Engineer: A single loop phenylalanine stands out in an otherwise helical site on our target, EMB2423 from Streptomyces.

The target sequence is: MDATVATLIGTTIGTVGGLAGGLFTAFLQNRQARVQLEVEERRRRDDLRREACNAFANAAHQYRMHWWHLNSKLGKGDADRELFDGSAALWTEVTAAHSRAAIAGPTKVAEAADQLLAQLHAMDSAGTEWFSSVESGFQHSVDVLRDELLAARRAVRVGAFASVVRRELGNDGS

The starting minibinder is: MRFSVRAFRYKDASGLDYLIVKVRYGGHEVAIYARLYPDDGRSIDDLAREKAEKAIELLRRRYA

In silico complex, binder last:
Amino acid sequence: MDATVATLIGTTIGTVGGLAGGLFTAFLQNRQARVQLEVEERRRRDDLRREACNAFANAAHQYRMHWWHLNSKLGKGDADRELFDGSAALWTEVTAAHSRAAIAGPTKVAEAADQLLAQLHAMDSAGTEWFSSVESGFQHSVDVLRDELLAARRAVRVGAFASVVRRELGNDGS
Amino acid sequence: MRFSVRAFRYKDASGLDYLIVKVRYGGHEVAIYARLYPDDGRSIDDLAREKAEKAIELLRRRYA
């Protein structure tokens, strides 16, 4: 006998008014227990939504840090193929986390996730252009490619996405 | 004087394809890569054109 049934029995012990009053009271208490279960399920869903969004923000941050590391080497003329190839696995993590965050979140969160993904994609495209130019030995006018990557990296707004998540999913610290 | 453009695919260690666009101008050549991500909605032809235009711009700034 679970806590819901025990509560229904305990409440009806004090009822003197007959079977109809007892059954009504038992029915109302069973309904209260179902409402509590519904609140717990909503809380669990909201936690899962926040976790998916946080995972995407973390993946985006790690991807930006990876390109910061690769940028440092590219600035010295070092086209580190191993680091560059490693960015593909990180991108896979970014897109997987994006999909979970966009599916789980409300419309405004999904829109912010799409914006952050587009910013990351622009950063990846600019960085890949610079990497390929350095690796192929073309050193002329590469300051244009460097400046485009640096601008694209600055345009990645992980904090803006995080702010939308806090506002839309409402946690204790919003 | 003319720009010669070639494009071909190369698979990286993670199994994702690159599009490699090489542009030649006289005796000079630049290669620009684009990763072919599954979530990218752009056609390969459009991507190749975009990267060729980038490579042409780099060569033009130096040798034009």
């Amino acid at each position: 006998m679970d806590a819901t049934v025990a509560t229904l029995i305990g409440t009806t012990i004090g009822t003197v008014g007959g079977l109809a009053g007892g059954l009504f009271t038992a029915f109302l208490q069973n309904r209260q227990a179902r409402v509590q279960l519904e609140v717990e399920e909503r809380r669990r869903r909201d936690d899962l939504r926040r976790e998916a969004c946080n995972a995407f923000a973390n993946a985006a941050h790690q991807y930006r840090m990876h390109w910061w590391h690769l940028n440092s080497k590219l600035g010295k003329g070092d086209a580190d193929r191993e680091l560059f190839d490693g960015s593909a696995a990180l991108w896979t993590e970014v897109t997987a986390a994006h999909s979970r965050a966009a599916i789980a979140g409300p419309t405004k969160v999904a829109e912010a996730a799409d914006q952050l993904l587009a910013q990351l994609h622009a950063m990846d495209s600019a960085g890949t252009e610079w990497f390929s130019s350095v690796e192929s030995g073309f050193q002329h006018s590469v300051d244009v490619l460097r400046d485009e990557l640096l601008a694209a990296r600055r345009a990645v707004r992980v904090g803006a996405f995080a702010s939308v998540v806090r506002r839309e999913l409402g946690n204790d610290g919003s | 004087m003319r720009f010669s453009v070639r494009a071909f695919r190369y698979k990286d260690a993670s199994g994702l394809d690159y599009l490699i666009v090489k542009v030649r101008y006289g005796g000079h050549e630049v290669a620009i890569y684009a990763r072919l991500y599954p979530d990218d909605g752009r056609s390969i032809d459009d991507l190749a054109r975009e990267k060729a235009e980038k490579a042409i711009e780099l060569l033009r700034r130096r040798y034009a």

How do they meet?

Analyst: The binder lays its strands and its helix against the target's helices and reaches that loop residue, Phe138. All structures and binding effects here are computed, not measured. Each mutant carries replacements in the parent sequence, meaning the best binder so far.

Engineer: How does the mutant with tyrosine 33 to leucine and leucine 59 to arginine stack up against the parent sequence?

Analyst: Far behind it in predicted binding. Binder Tyr33, on the third strand, lay against target Phe131 and Ser132 and hydrogen-bonded to Glu135, while Leu59 in the binder's helix touched target Phe138. The mutant has no reliable placement. A charge beside that ring may be unwelcome, but either replacement could be responsible.

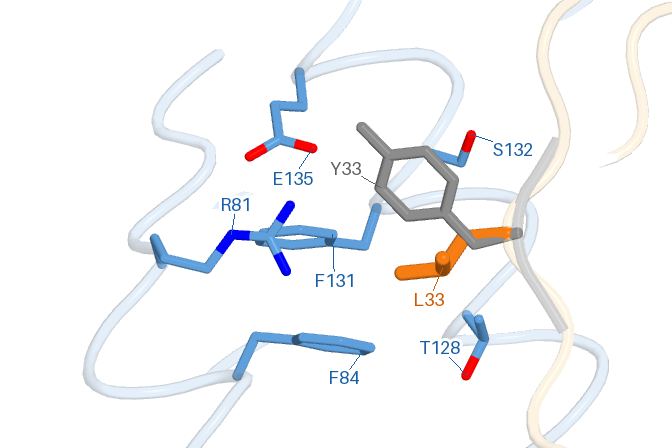
Tyrosine 33 to leucine near target Phe131, Ser132 and Glu135, with the old side chain gray, the new one orange and target residues blue. In every panel, a dashed line is a polar contact in that particular model; a bond that most other predictions lack is treated as absent in the text.

Engineer: Are arginine 35 to lysine and lysine 51 to alanine expected to increase affinity?

Analyst: No, a large decrease is expected, with no dependable bound structure. Binder Arg35, on the third strand, contacted target Phe84, Ser87 and Ala88. Helix residue Lys51 formed a salt bridge with target Glu129 and a hydrogen bond to Ser125. Alanine can make neither, which may explain the loss.

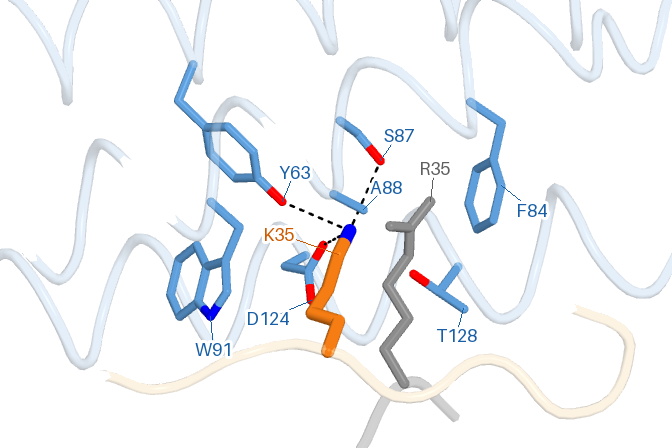
Arginine 35 to lysine near target Phe84, Ser87 and Ala88.

Engineer: Tell me plainly whether tyrosine 33 to valine with tyrosine 63 to phenylalanine helps or harms.

Analyst: It harms predicted binding badly and leaves the docking uncertain. Valine lacks the ring and hydroxyl that met target Phe131 and Glu135. The binder's Tyr63 only grazed target Phe138 and His140, though its share of the loss is unknown.

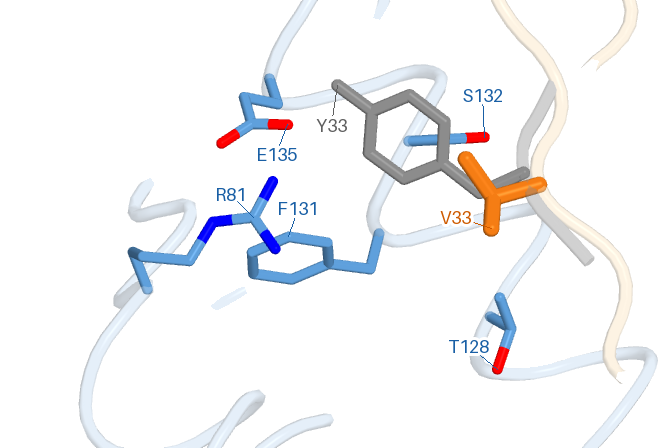
Tyrosine 33 to valine near target Phe131, Ser132 and Glu135.

Engineer: True or false: tyrosine 10 to arginine with arginine 35 to lysine makes a weaker binder.

Analyst: False, it is predicted to be stronger, and it becomes the parent sequence. Binder Lys35 keeps target Phe84 and Ser87 and adds a salt bridge to Asp124, a plausible source of the gain. Position 10, on the first strand, makes no lasting contact before or after. This also points to losing Lys51 as the earlier problem.

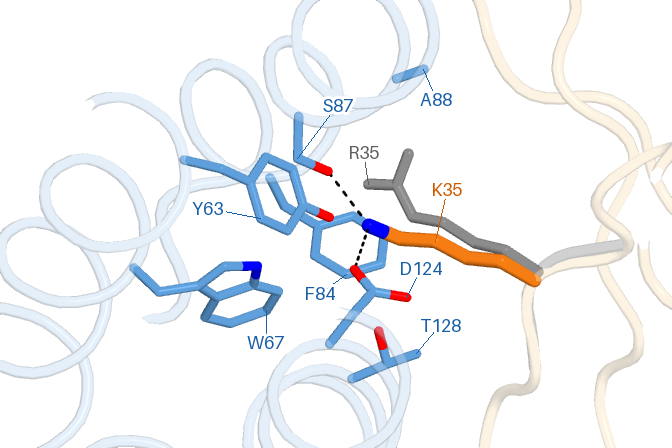
Arginine 35 to lysine near target Phe84, Ser87 and Asp124.

Engineer: What is your verdict on aspartate 39 to proline with leucine 58 to isoleucine: help, hindrance or neither?

Analyst: A major hindrance to modelled binding, with no convincing fit. Binder Asp39, in a loop, hardly reached target Thr95, while Leu58 rested on target Phe138 and Leu145. Proline could constrain the loop, or beta-branched isoleucine could suit the helix poorly.

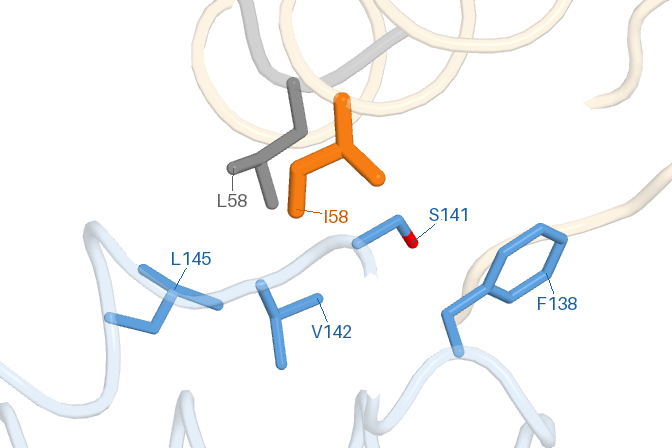
Leucine 58 to isoleucine near target Phe138 and Leu145.

Engineer: How does serine 14 to lysine with leucine 16 to tyrosine compare with the parent sequence?

Analyst: Roughly level in the predictions, so neither is kept. Loop residue 14 goes from skimming target Ala88 to leaning on Asp85. Position 16, on the second strand, keeps target Ala88 and adds Ala89. The extra contact brings no evident benefit.

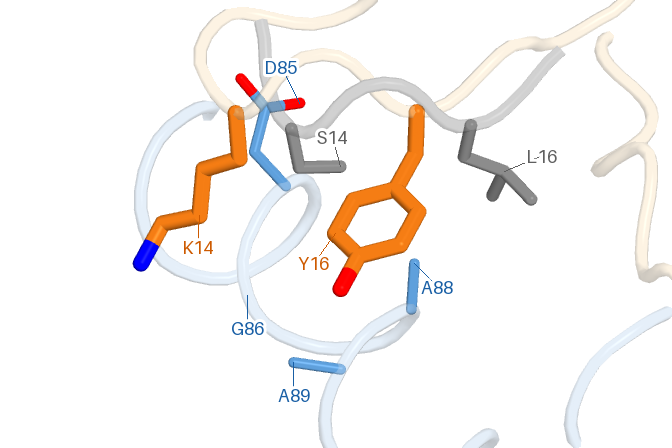
Leucine 16 to tyrosine and serine 14 to lysine near target Asp85, Ala88 and Ala89.

Engineer: Should aspartate 12 to leucine increase affinity?

Analyst: Yes, an increase is expected, and it is carried forward. Binder Asp12, on the first strand, held a negative charge close to target Asp85. Leucine sits against that same residue uncharged, probably relieving repulsion. Binder Leu16 also gains contact with target Phe84 and Asp85.

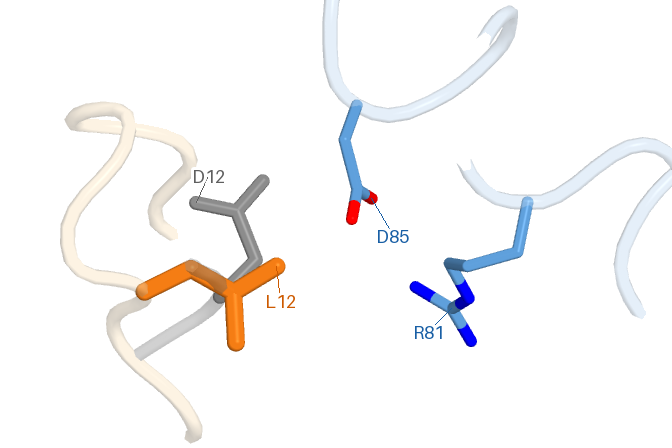
Aspartate 12 to leucine near target Arg81 and Asp85.

Engineer: Plainly, does tyrosine 37 to aspartate help or harm?

Analyst: It harms computed binding greatly, and no trustworthy complex emerges. Binder Tyr37 reached from a loop to lie against target Trp91 and His121 and hydrogen-bond to Asp124. Aspartate gives up the aromatic surface and likely repels that acid.

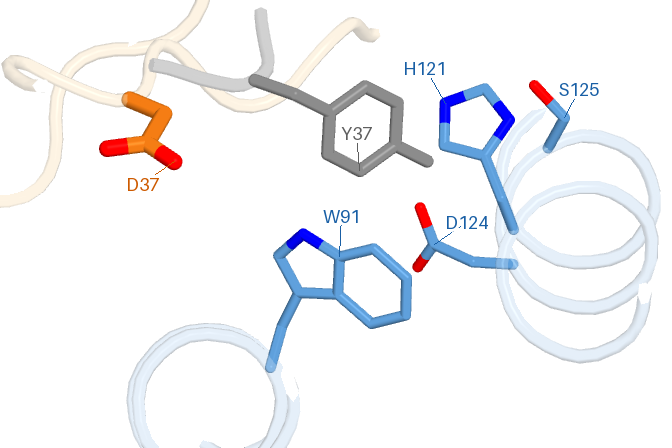
Tyrosine 37 to aspartate near target Trp91, His121 and Asp124.

Engineer: True or false: serine 14 to threonine with lysine 35 to phenylalanine weakens binding.

Analyst: True, it is predicted to be far weaker, with no settled position on the target. Binder Ser14 made only glancing contact, whereas Lys35 hydrogen-bonded to target Tyr63 and Ser87 and paired with Asp124. Phenylalanine cannot supply those polar bonds, making it the likelier cause.

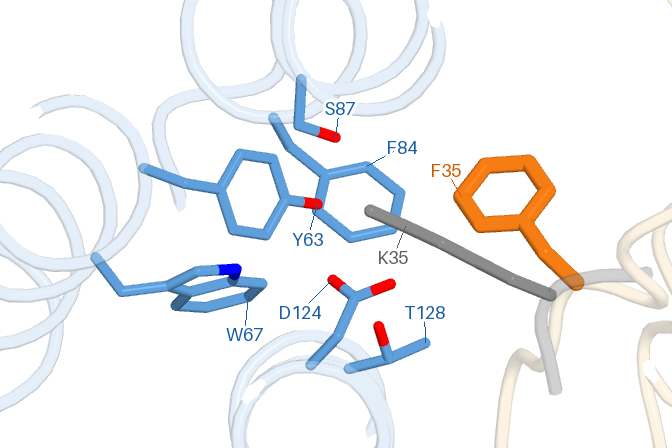
Lysine 35 to phenylalanine, laid onto the earlier design's pose, near target Tyr63, Ser87 and Asp124.

Engineer: Your verdict on lysine 35 to glutamate with aspartate 40 to glutamate?

Analyst: A severe hindrance in the predictions, again without a credible docking. Glutamate at 35 would face target Asp124 with a like charge where there was a salt bridge. Binder Asp40, in a loop, scarcely met target His121, so its replacement probably matters less.

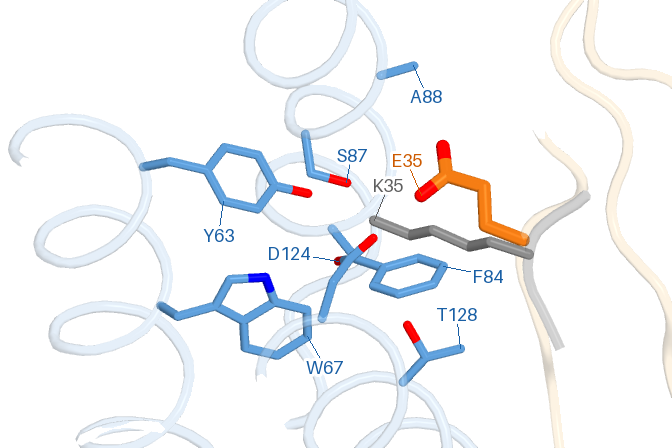
Lysine 35 to glutamate, laid onto the earlier design's pose, near target Phe84, Ser87 and Asp124.

Engineer: Where does valine 30 to isoleucine with tyrosine 33 to glycine stand against the parent sequence?

Analyst: Ahead of it in predicted binding, and both are kept. On the third strand, Ile30 retains target Phe138 and adds Ser141. Gly33 loses the tyrosine's side-chain contacts but preserves the backbone hydrogen bond to target Ser132, while binder Tyr18 gains contact with target Phe84 and Thr128. The ring at 33 is therefore dispensable here. Glycine may allow a closer fit than leucine or valine, but each came with a second replacement.

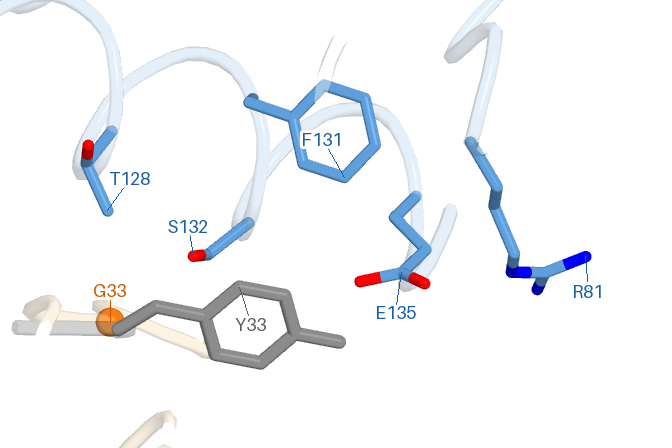
Tyrosine 33 to glycine near target Thr128, Phe131 and Ser132.

Engineer: Is higher affinity expected from alanine 34 to tyrosine with lysine 35 to tyrosine?

Analyst: No, a steep drop is expected, and the binder cannot be placed with confidence. Its Ala34 just brushed target Thr128, so a large ring might crowd the strand. Tyrosine at 35 also forfeits the salt bridge to target Asp124.

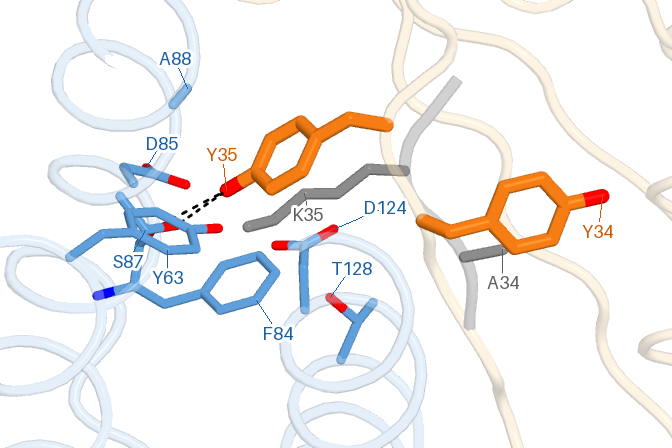
Lysine 35 to tyrosine and alanine 34 to tyrosine near target Phe84, Asp124 and Thr128.

Engineer: Tell me whether lysine 51 to glutamine helps or harms.

Analyst: It harms predicted binding sharply. Binder Lys51 formed a salt bridge with target Glu129, while neutral glutamine finds no stable partner. The binder shifts, and its Tyr18 loses target Thr128 and Ser132. This lone replacement suggests that the charge pair helps hold the whole binder in position.

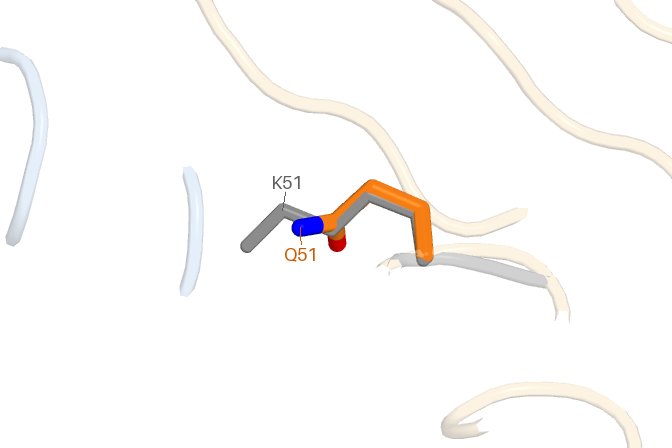
Lysine 51 to glutamine, with the old binder laid onto the new pose and no target residue close enough to draw.

Engineer: True or false: isoleucine 30 to tryptophan with alanine 31 to serine gives a weaker binder.

Analyst: True, it is modelled as weaker. Binder Trp30 keeps target Phe138 and trades Ser141 for Ser133 and Val142. Binder Ser31 keeps the backbone pairing with target Ser133 but loses alanine's contact with Phe138. Binder Tyr18 also loses hydrogen bonds to target Ser132 and Glu135, so the added bulk may disturb its surroundings.

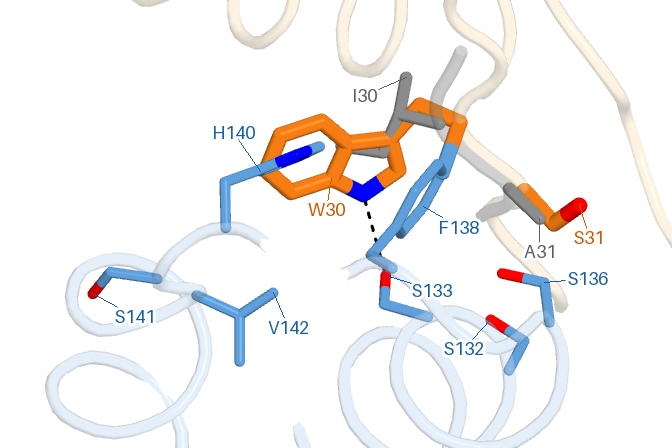
Isoleucine 30 to tryptophan and alanine 31 to serine near target Ser133, Phe138 and Val142.

Engineer: Is arginine 10 to tyrosine a help, a hindrance or neither?

Analyst: Neither, by prediction, so Arg10 stays. In the parent sequence it now forms a salt bridge with target Glu135 but also sits near the target's positive Arg81. Tyrosine engages neither, and losing an attraction and a repulsion together may cancel out. That supports Lys35 as the source of their earlier joint gain.

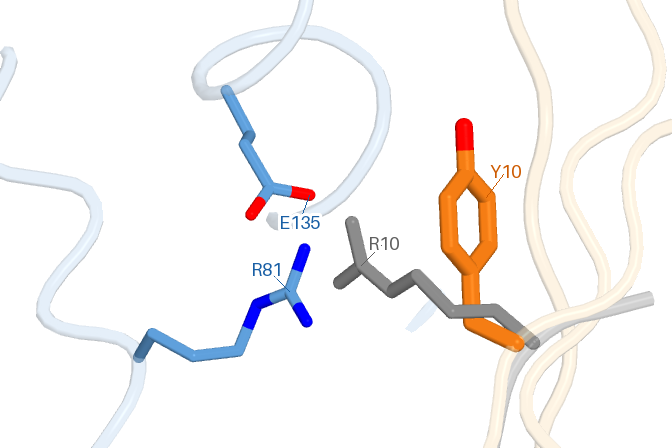
Arginine 10 to tyrosine near target Arg81 and Glu135.

Engineer: How does isoleucine 20 to valine with glutamate 29 to glycine stack up?

Analyst: Ahead in computed binding, making it the parent sequence. On the second strand, Val20 meets target Ser132, where isoleucine had no consistent contact. Binder Gly29 largely gives up glutamate's contact with target Phe138. Removing an acid beside that ring may help, but other contacts vanish too, and the gain is not clearly explained.

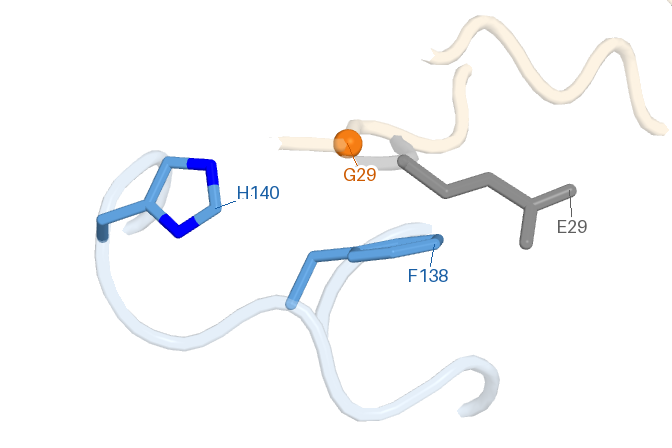
Glutamate 29 to glycine near target Phe138 and His140.

Engineer: Are serine 14 to isoleucine and tyrosine 37 to glutamate expected to raise affinity?

Analyst: No, a decrease is expected. Binder Ser14 by now hydrogen-bonds to target Asp85, and isoleucine exchanges that for contact with Ala88. Binder Glu37 hardly reaches target Trp91 and loses the hydrogen bond to Asp124. As with aspartate, an acid seems a poor substitute for the ring, though both replacements may contribute.

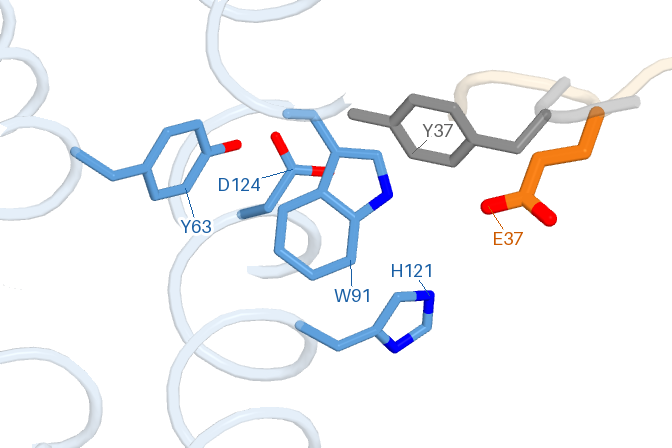
Tyrosine 37 to glutamate near target Trp91, His121 and Asp124.

Engineer: Plainly, does leucine 16 to valine with isoleucine 32 to leucine help or harm?

Analyst: It helps predicted binding, and both are kept. Binder Val16 still covers target Ala88. On the third strand, Leu32 keeps target Glu129 and also reaches Leu145, while binder Tyr37 picks up target Ala88. Better nonpolar packing is a reasonable explanation, though neither replacement is isolated.

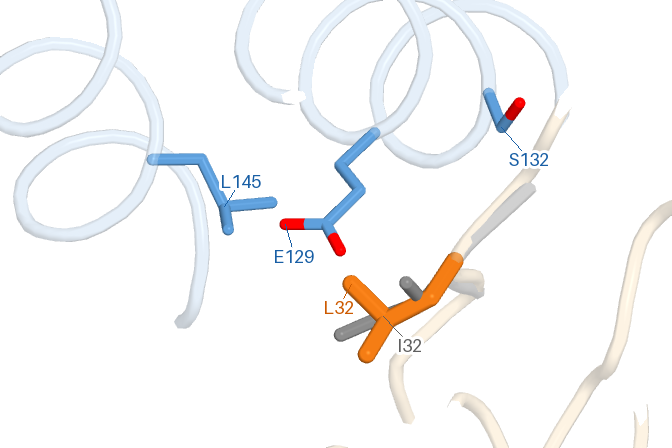
Isoleucine 32 to leucine near target Glu129 and Leu145.

Engineer: Which design is best overall?

Analyst: That last mutant, which is predicted to bind far better than the start and has a confidently modelled interface.

Its sequence is: MRFSVRAFRRKLASGVDYLVVKVRYGGHGIALGAKLYPDDGRSIDDLAREKAEKAIELLRRRYA

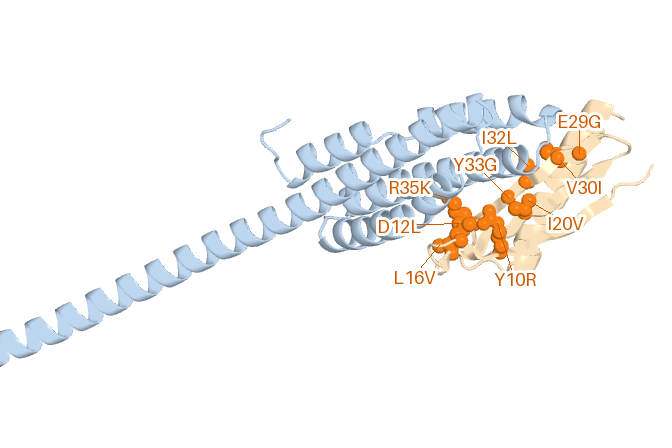
The whole final complex, with the target pale blue, the binder pale orange and side chains that differ from the start as orange spheres.

Engineer: What does this target want from a binder?

Analyst: The predictions favor positive charges facing its acids: binder Lys35 against target Asp124, and binder Lys51 against target Glu129. Binder Lys54 also bridges to target Glu129 and Glu148, though no mutant tests it. They favor tyrosine at 37, lying on target Trp91 and bonding to Asp124, and uncharged leucine at 12, near target Phe84 and Asp85.

Along the third strand, the favored design alternates aliphatic Ile30 and Leu32 with small Ala31 and Gly33, whose backbones bond to target Ser133 and Ser132. Beside them, binder Tyr18 spans target Phe84, Thr128, Ser132 and Glu135.

The predictions argue against acids at binder positions 12 and 37 and against neutralizing Lys51. From paired replacements, and so less certainly, they also disfavor an acid or aromatic ring at 35 and extra bulk at 30 and 31.